# Editing a minibinder against a rhodanese domain

A phenylalanine projects from a helix of the target, a rhodanese domain-containing protein from an Actinomycetota bacterium. Around its ring lie leucines, prolines and a tryptophan, bordered by polar and charged residues.

Target sequence: MDIEFNKGRIDKDELKQAIEEKEVKVVEVMPASEYENGHIKSALNIEPSKIKDLAPKLLKKDDNIVVYCKDLTCLQSPFLVRWLRERGYKKVLDYEEGKADWKAAGYPMDYGKQP

The starting minibinder, 80 residues long: QRRLERLRDRMLALLRRDFAAGRVPDPREIAIAALGDVDPDSAEVRRYANILQQFLNLHPLSADSPEEFEAALSFLLGYR

In silico complex, binder last:
Amino acid sequence: MDIEFNKGRIDKDELKQAIEEKEVKVVEVMPASEYENGHIKSALNIEPSKIKDLAPKLLKKDDNIVVYCKDLTCLQSPFLVRWLRERGYKKVLDYEEGKADWKAAGYPMDYGKQP
Amino acid sequence: QRRLERLRDRMLALLRRDFAAGRVPDPREIAIAALGDVDPDSAEVRRYANILQQFLNLHPLSADSPEEFEAALSFLLGYR
Repeated sequence: MDIEFNKGRIDKDELKQAIEEKEVKVVEVMPASEYENGHIKSALNIEPSKIKDLAPKLLKKDDNIVVYCKDLTCLQSPFLVRWLRERGYKKVLDYEEGKADWKAAGYPMDYGKQP
Repeated sequence: QRRLERLRDRMLALLRRDFAAGRVPDPREIAIAALGDVDPDSAEVRRYANILQQFLNLHPLSADSPEEFEAALSFLLGYR
């Protein structure tokens, strides 16, 4: 699929396809307990309080990155997108509708601590 | 907007006061005080208390500079 990073956003169907084609790194920006209780299949976790420490360790500047959090009320994902773009990560999208939208669609999820 | 800038400035002052006093900021109390003349049980108070809580969750990022601290709050207040 063609990923349009200029849009700044990606919906659940585009994200599902991008994951299946192994085209993106997916990041949940929520507390580890929320991640462990269910996250988008293949997602990494960056806790909001640890963005500065973990983002450079988990993400490369040329990665295709999708960030999400809980739902539309969660501002952590648009914040992390902005934070990354300011620091030279050019290929970053926000899945704004977040984990709630993914779960409601019955799309693939994983559980437990990240590898 | 001038209203959001005044709101931001009031919130920053209250946060800095609590930090200087060694107190843990209370998002609801700060939202009520910063909004002024507001129903404390209103949706508006809940909205800004939630924004402040999310800002506090990101608090360690703002330790890099005072400018980044202010910019983070400005971004969250103006988003959506």

All structures here are computer models, and every effect on binding is predicted from them rather than measured.

At the start, the binder's third helix brings Gln54 to target Thr73, Cys74 and Leu75, and its Leu58 to target Phe79. On the fourth helix, binder Ala72, Phe75 and Leu76 meet the same ring. Each round edits the parent sequence, meaning the best design so far.

## Round 1: N50S

Q: Binder Asn50, in helix 3, only grazes target Thr73. Does N50S send predicted binding up, down, or leave it flat?

A: Up. Ser50 has no lasting target contact, and binder Gln54 stops leaning on target Cys74. The contacts do not explain the gain. N50S enters the parent sequence.

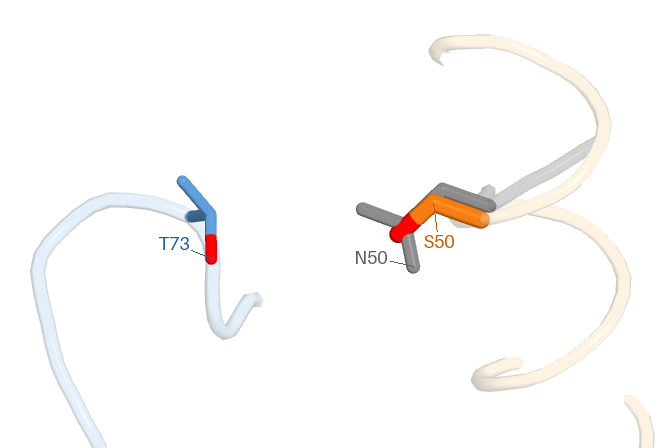
N50S is shown near target Thr73, with the old side chain gray, the new one orange and the target blue. The close-ups each come from a single predicted structure, whose polar contacts are dashed; the text follows the consensus of the predictions, so the two can differ.

## Round 2: Y79R

Q: Binder Tyr79, in helix 4, rests against target Leu75 and Pro78 and hydrogen-bonds to Glu96. Would Y79R tighten or loosen the modelled grip?

A: Loosen it, greatly. Arg79 keeps the nonpolar contacts and forms salt bridges with target Asp94 and Glu96, while binder Arg80 loses its bridge to Glu96. Exposed charge pairs probably cannot replace a rigid aromatic ring. Tyrosine stays.

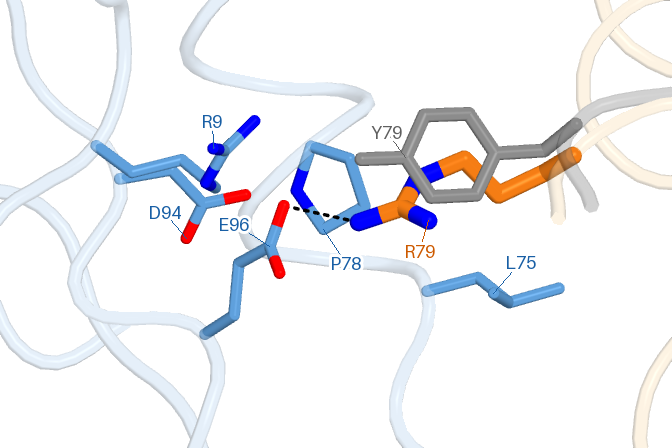
Y79R is shown with target Arg9, Leu75, Pro78, Asp94 and Glu96.

## Round 3: A72Q

Q: Binder Ala72, in helix 4, touches target Phe79. Determine whether A72Q retains, exceeds, or falls short of the parent sequence's predicted binding.

A: Falls far short of it. The variant cannot be placed reliably on the target, so its contacts are unknown. Glutamine may be too long for the space beside the ring. Alanine stays.

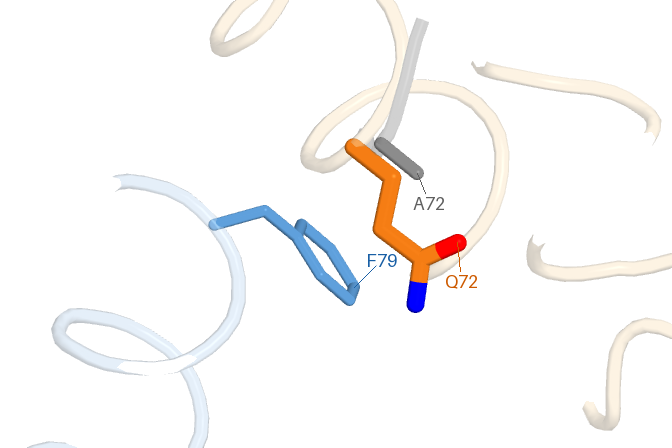
A72Q is shown beside target Phe79.

## Round 4: S62F

Q: Binder Ser62, in helix 3, makes no consistent target contact. Rate S62F for predicted binding: helps, hurts, or neutral?

A: Helps, by a wide margin. Phe62 reaches target Phe79. Binder Gln54 regains target Cys74 and now touches Gln76 and hydrogen-bonds to its backbone. Binder Leu58 leaves target Pro48, and binder Arg80 loses its salt bridge to target Glu96. The added ring probably buries more nonpolar surface and may seat helix 3 better. S62F joins N50S in the parent sequence.

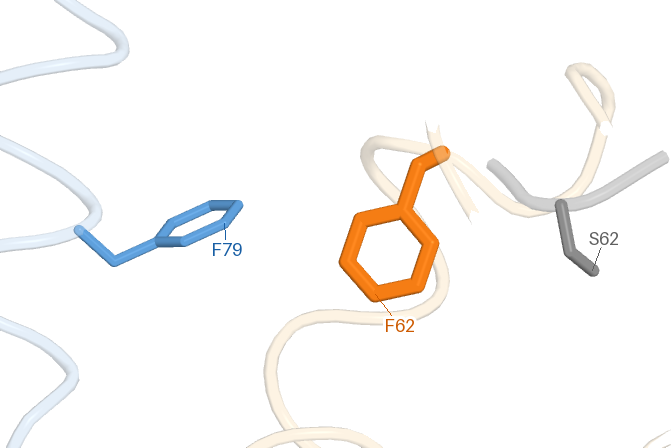
S62F is shown with target Phe79, the old binder overlaid on the new pose.

## Round 5: A72L

Q: The methyl group of binder Ala72 meets target Phe79. Answer with up, down, or flat: how does A72L affect computed binding?

A: Down, sharply. Leu72 still touches the ring, but hydrogen bonds disappear between binder Gln54 and the target Gln76 backbone, and between binder Tyr79 and target Glu96. Since polar glutamine and nonpolar leucine both fare poorly, size is the likely problem. The edit is dropped.

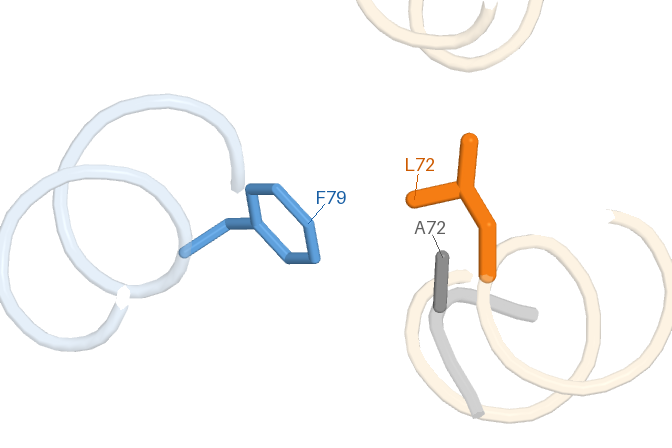
A72L is shown beside target Phe79.

## Round 6: Y79I

Q: Binder Tyr79 covers target Leu75 and Pro78 and bonds to Glu96. Would Y79I, a branched nonpolar replacement, tighten or loosen the predicted grip?

A: Loosen it. Ile79 holds no stable target contact, and binder Gln54 loses its bond to the target Gln76 backbone. Isoleucine seems to lack the reach and arginine the shape, which suggests that tyrosine's flat, hydroxyl-tipped ring suits this spot. Tyrosine is kept.

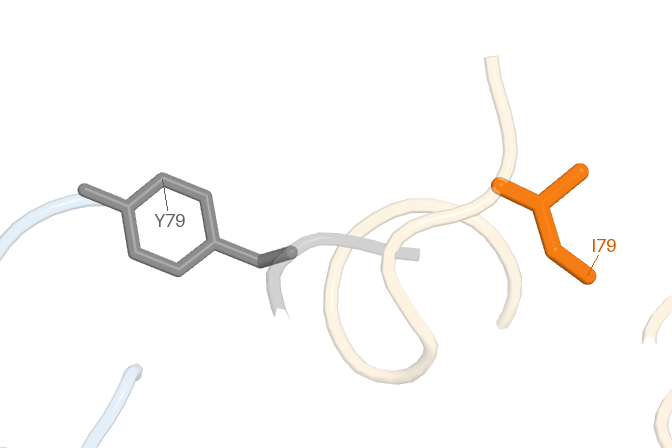
Y79I is shown with the old binder overlaid on the new pose and no target residue near enough to draw.

## Round 7: Q54L

Q: Binder Gln54, in helix 3, hydrogen-bonds to the backbone of target Thr73, Leu75 and Gln76, and lies against Cys74 and Gln76. Is Q54L expected to retain, exceed, or fall short of the parent sequence's binding?

A: Fall far short of it. Leu54 touches target Leu75 and Gln76, but its side chain cannot hydrogen-bond. Binder Asn57 loses its bond to target Gln76, and binder Leu58 leaves target Gln76 and Leu80. A salt bridge gained between binder Glu68 and target Arg87 does not compensate. The glutamine amide, which stays, probably anchors the helix by satisfying exposed backbone groups.

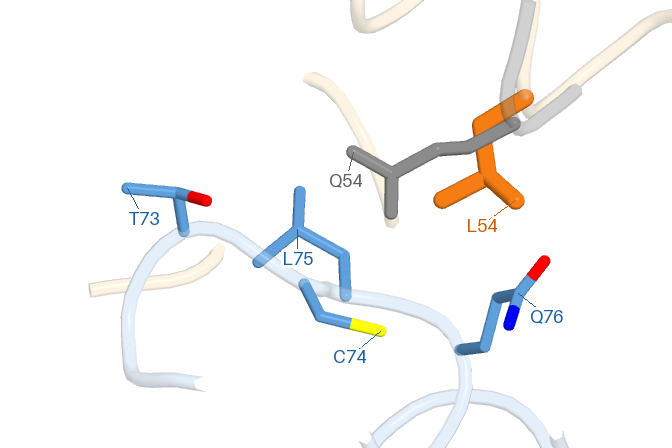
Q54L is shown with target Thr73, Cys74, Leu75 and Gln76.

## Round 8: A72F

Q: Binder Ala72 sits against target Phe79, and A72F puts an aromatic ring there. Rate its modelled effect on binding: helps, hurts, or neutral?

A: Hurts, badly. Phe72 meets target Phe79 and binder Leu58 gains target Pro48. However, binder Phe75 leaves target Pro78, and binder Gln54 loses its bond to the target Gln76 backbone. Extra bulk probably wedges the surfaces apart, so alanine remains.

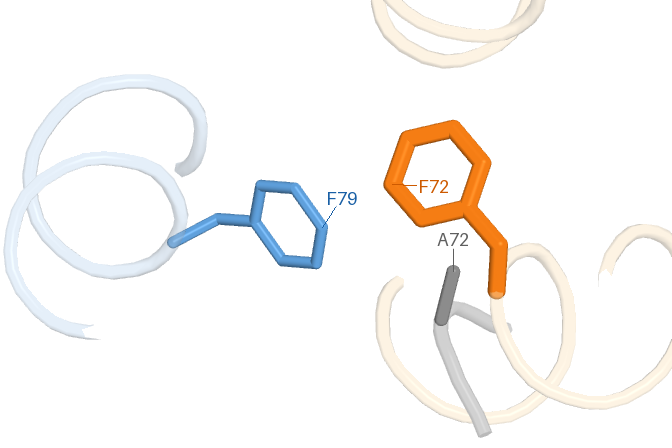
A72F is shown beside target Phe79.

## Round 9: L58A

Q: Binder Leu58, in helix 3, nestles among target Gln76, Phe79 and Leu80. With L58A, is predicted binding up, down, or flat?

A: Down, steeply. No dependable bound arrangement emerges. Trimming leucine to a methyl group presumably leaves a hollow in the nonpolar centre of the interface. Leucine stays.

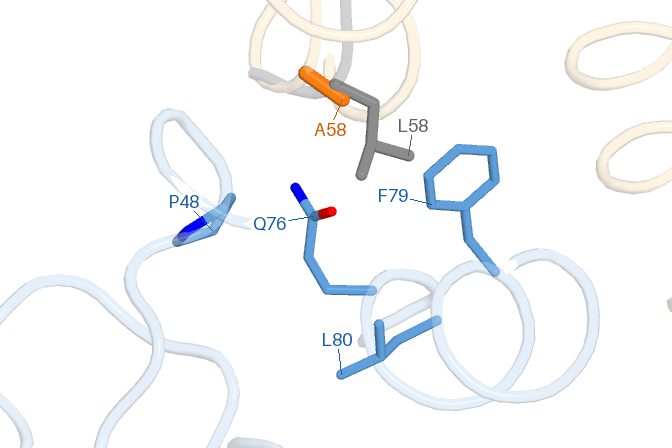
L58A is shown with target Pro48, Gln76, Phe79 and Leu80.

## Round 10: L58K

Q: L58K puts a long, charged side chain where binder Leu58 meets target Gln76, Phe79 and Leu80. Would it tighten or loosen the computed grip?

A: Loosen it, severely, and the binder's placement is again uncertain. Burying lysine's charge is probably costly. Taken with alanine, this suggests a need for both bulk and nonpolar character. The edit is discarded.

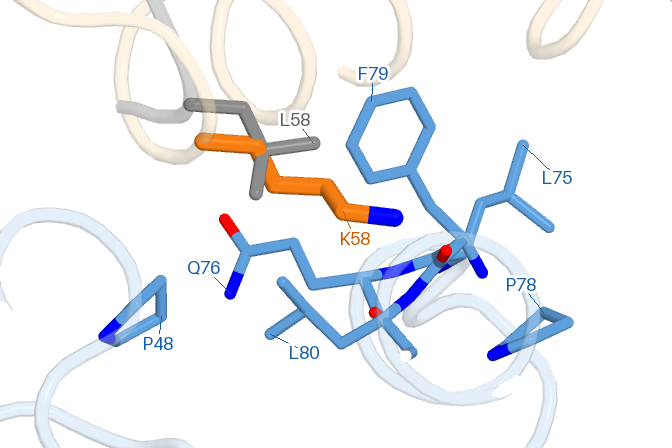
L58K is overlaid on the earlier design's pose, with target Pro48, Leu75, Gln76, Pro78, Phe79 and Leu80.

## Round 11: L76V

Q: Binder Leu76, in helix 4, spans target Leu75 and Phe79. Determine whether L76V retains, exceeds, or falls short of the parent sequence's modelled binding.

A: Falls short of it. Val76 reaches only target Leu75. Binder Ile51 and Gln54 also settle against that leucine, but Gln54 loses its bond to the target Gln76 backbone. Valine appears too short to reach the ring, and leucine is kept.

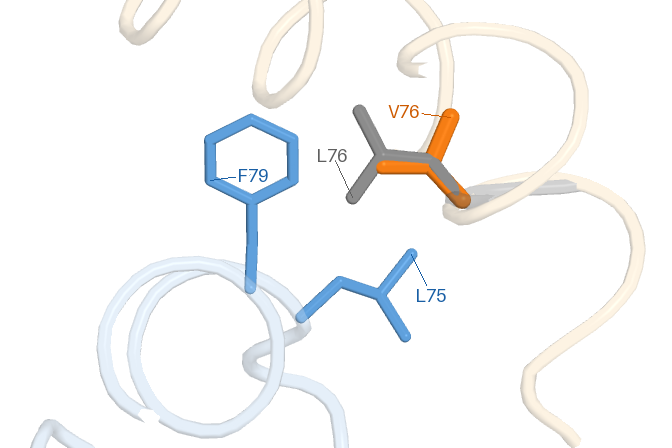
L76V is shown with target Leu75 and Phe79.

## Round 12: L61S

Q: Binder Leu61, in helix 3, lies against target Ile51 and Trp83. Rate L61S for expected binding: helps, hurts, or neutral?

A: Hurts. Ser61 has no persistent contact, and its neighbours rearrange. Binder Asn57 gains a backbone-to-backbone bond with target Ser49, binder Leu58 trades target Leu80 for Pro48, and binder His59 replaces Phe62 against target Phe79. Binder Gln54 loses its bond to the target Gln76 backbone. Leucine, which stays, likely steadies this end of the helix on a nonpolar patch.

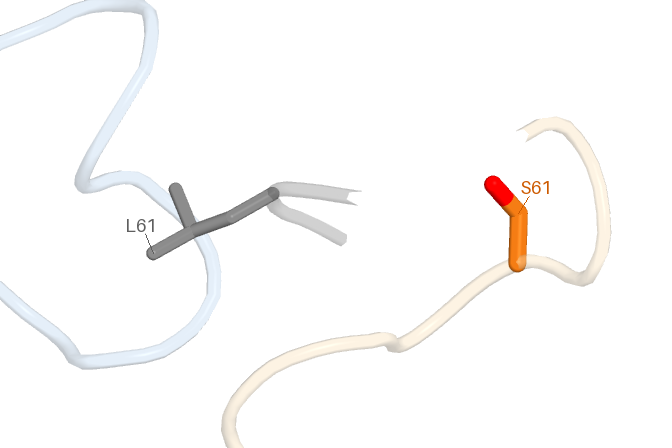
L61S is shown with the old binder overlaid on the new pose and no target residue within drawing distance.

## Round 13: F62Y

Q: Binder Phe62 touches target Phe79, and F62Y adds a hydroxyl. Up, down, or flat: how does predicted binding respond?

A: Down, by a lot. Tyr62 keeps the ring contact, but binder Gln54 loses its bond to the target Gln76 backbone. The hydroxyl may sit poorly in nonpolar surroundings, though the contacts hardly explain so large a drop. Phenylalanine stays.

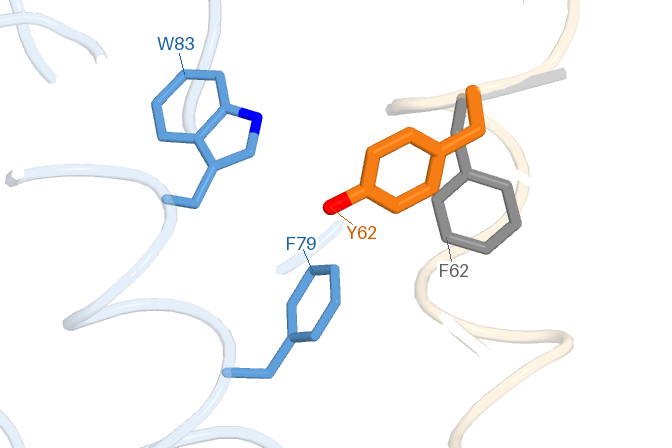
F62Y is shown with target Phe79 and Trp83.

## Round 14: L61R

Q: Binder Leu61 contacts target Ile51 and Trp83. Would the longer, charged side chain of L61R tighten or loosen the modelled grip?

A: Loosen it. Arg61 finds no regular partner. Binder Gln54, Asn57 and Leu58 change contacts as they do with L61S, and binder Asp64 gains a salt bridge to target Lys52. Similar results from such different polar residues point to the missing nonpolar contact as the likely cause. Leucine remains.

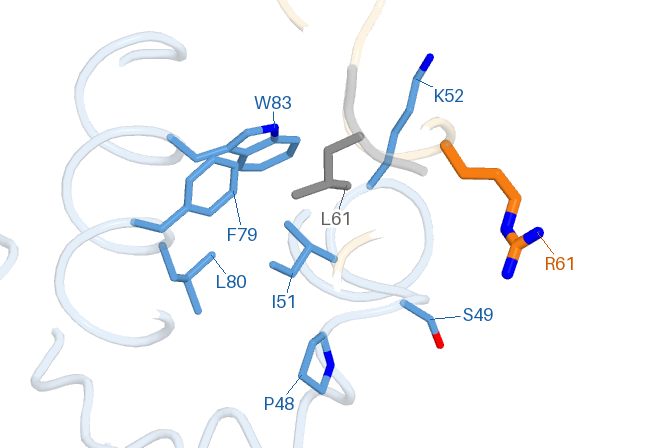
L61R is shown with target residues including Ile51, Lys52 and Trp83.

## Round 15: F62W

Q: F62W enlarges the ring of binder Phe62, which meets target Phe79. Does the variant retain, exceed, or fall short of the parent sequence's predicted binding?

A: Retains it, roughly. Trp62 makes no sustained target contact, and binder Tyr79 leaves target Leu75. The backbone of binder Pro60, however, hydrogen-bonds to target Lys52, and binder Leu61 gains target Lys52 and Phe79. These changes may cancel out. The parent sequence keeps phenylalanine.

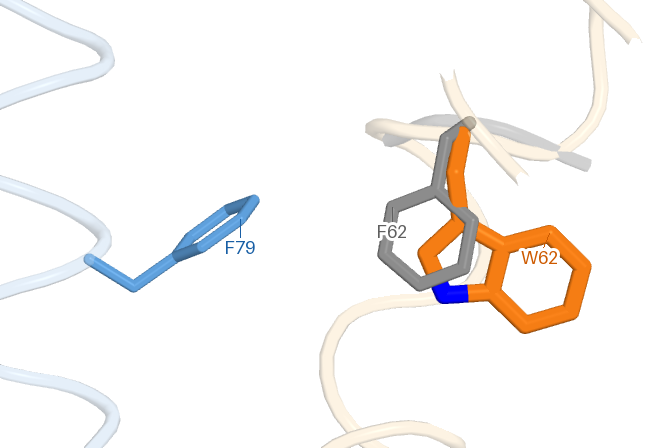
F62W is shown with target Phe79.

## Round 16: N57S

Q: Binder Asn57, in helix 3, hydrogen-bonds to target Gln76. Rate N57S for computed binding: helps, hurts, or neutral?

A: Hurts. Ser57 merely brushes target Ser49 and Gln76. Binder Gln54 loses its bond to the target Gln76 backbone, and binder Leu61 leaves target Trp83. Serine is probably too short to stand in for the amide, so asparagine stays.

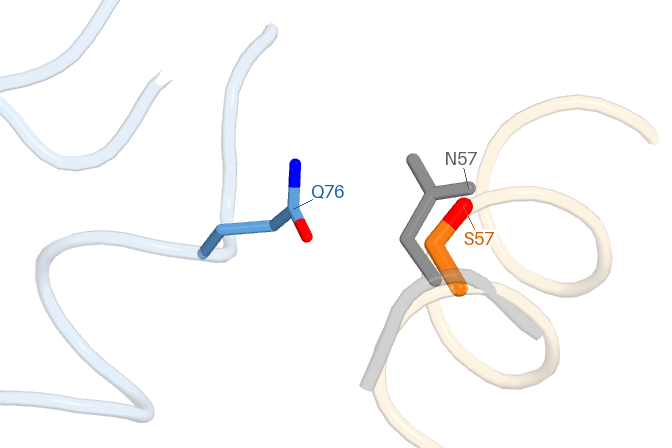
N57S is shown beside target Gln76.

## The outcome: N50S/S62F

The best design overall is N50S/S62F, predicted to bind far better than the start, with a confidently modelled interface.

Final sequence: QRRLERLRDRMLALLRRDFAAGRVPDPREIAIAALGDVDPDSAEVRRYASILQQFLNLHPLFADSPEEFEAALSFLLGYR

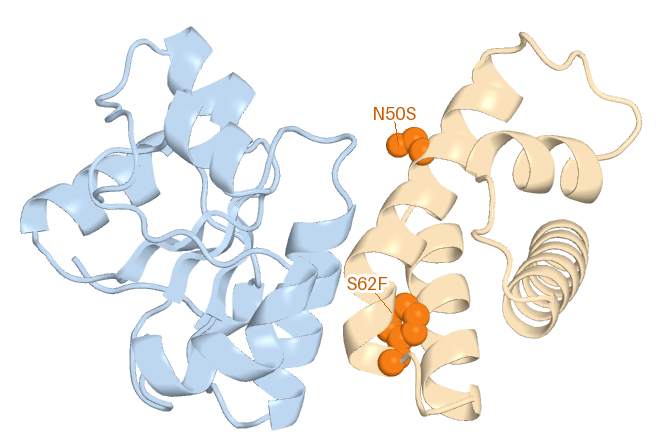
The whole final complex shows the target in pale blue, the binder in pale orange and the N50S/S62F side chains as orange spheres.

## What this target wants

The predictions favor a close nonpolar fit around target Phe79, supplied by binder Leu58, Phe62, Ala72, Leu76 and the untested Phe75. Position 72 does best small, while 58 and 76 suit leucine's bulk and reach. At 62, phenylalanine brings the large gain and tryptophan roughly matches it. Binder Leu61 extends the nonpolar cover to target Ile51 and Trp83.

Around this core, the predictions favor neutral hydrogen-bonding groups: binder Gln54 on the backbone of target Thr73, Leu75 and Gln76, binder Asn57 at target Gln76, and binder Tyr79 at target Glu96. The bond from Gln54 to the Gln76 backbone vanishes in many poorer variants and may signal a well-seated helix. Serine is preferred to asparagine at binder position 50, for reasons that remain unclear.

On the binder, the models argue against enlarging position 72, shortening 57, 58 or 76, putting polar or charged side chains at 58 or 61, and adding a hydroxyl to Phe62. They also disfavor trading the amide of Gln54 for a hydrocarbon, or the ring of Tyr79 for a shorter chain or for salt bridges.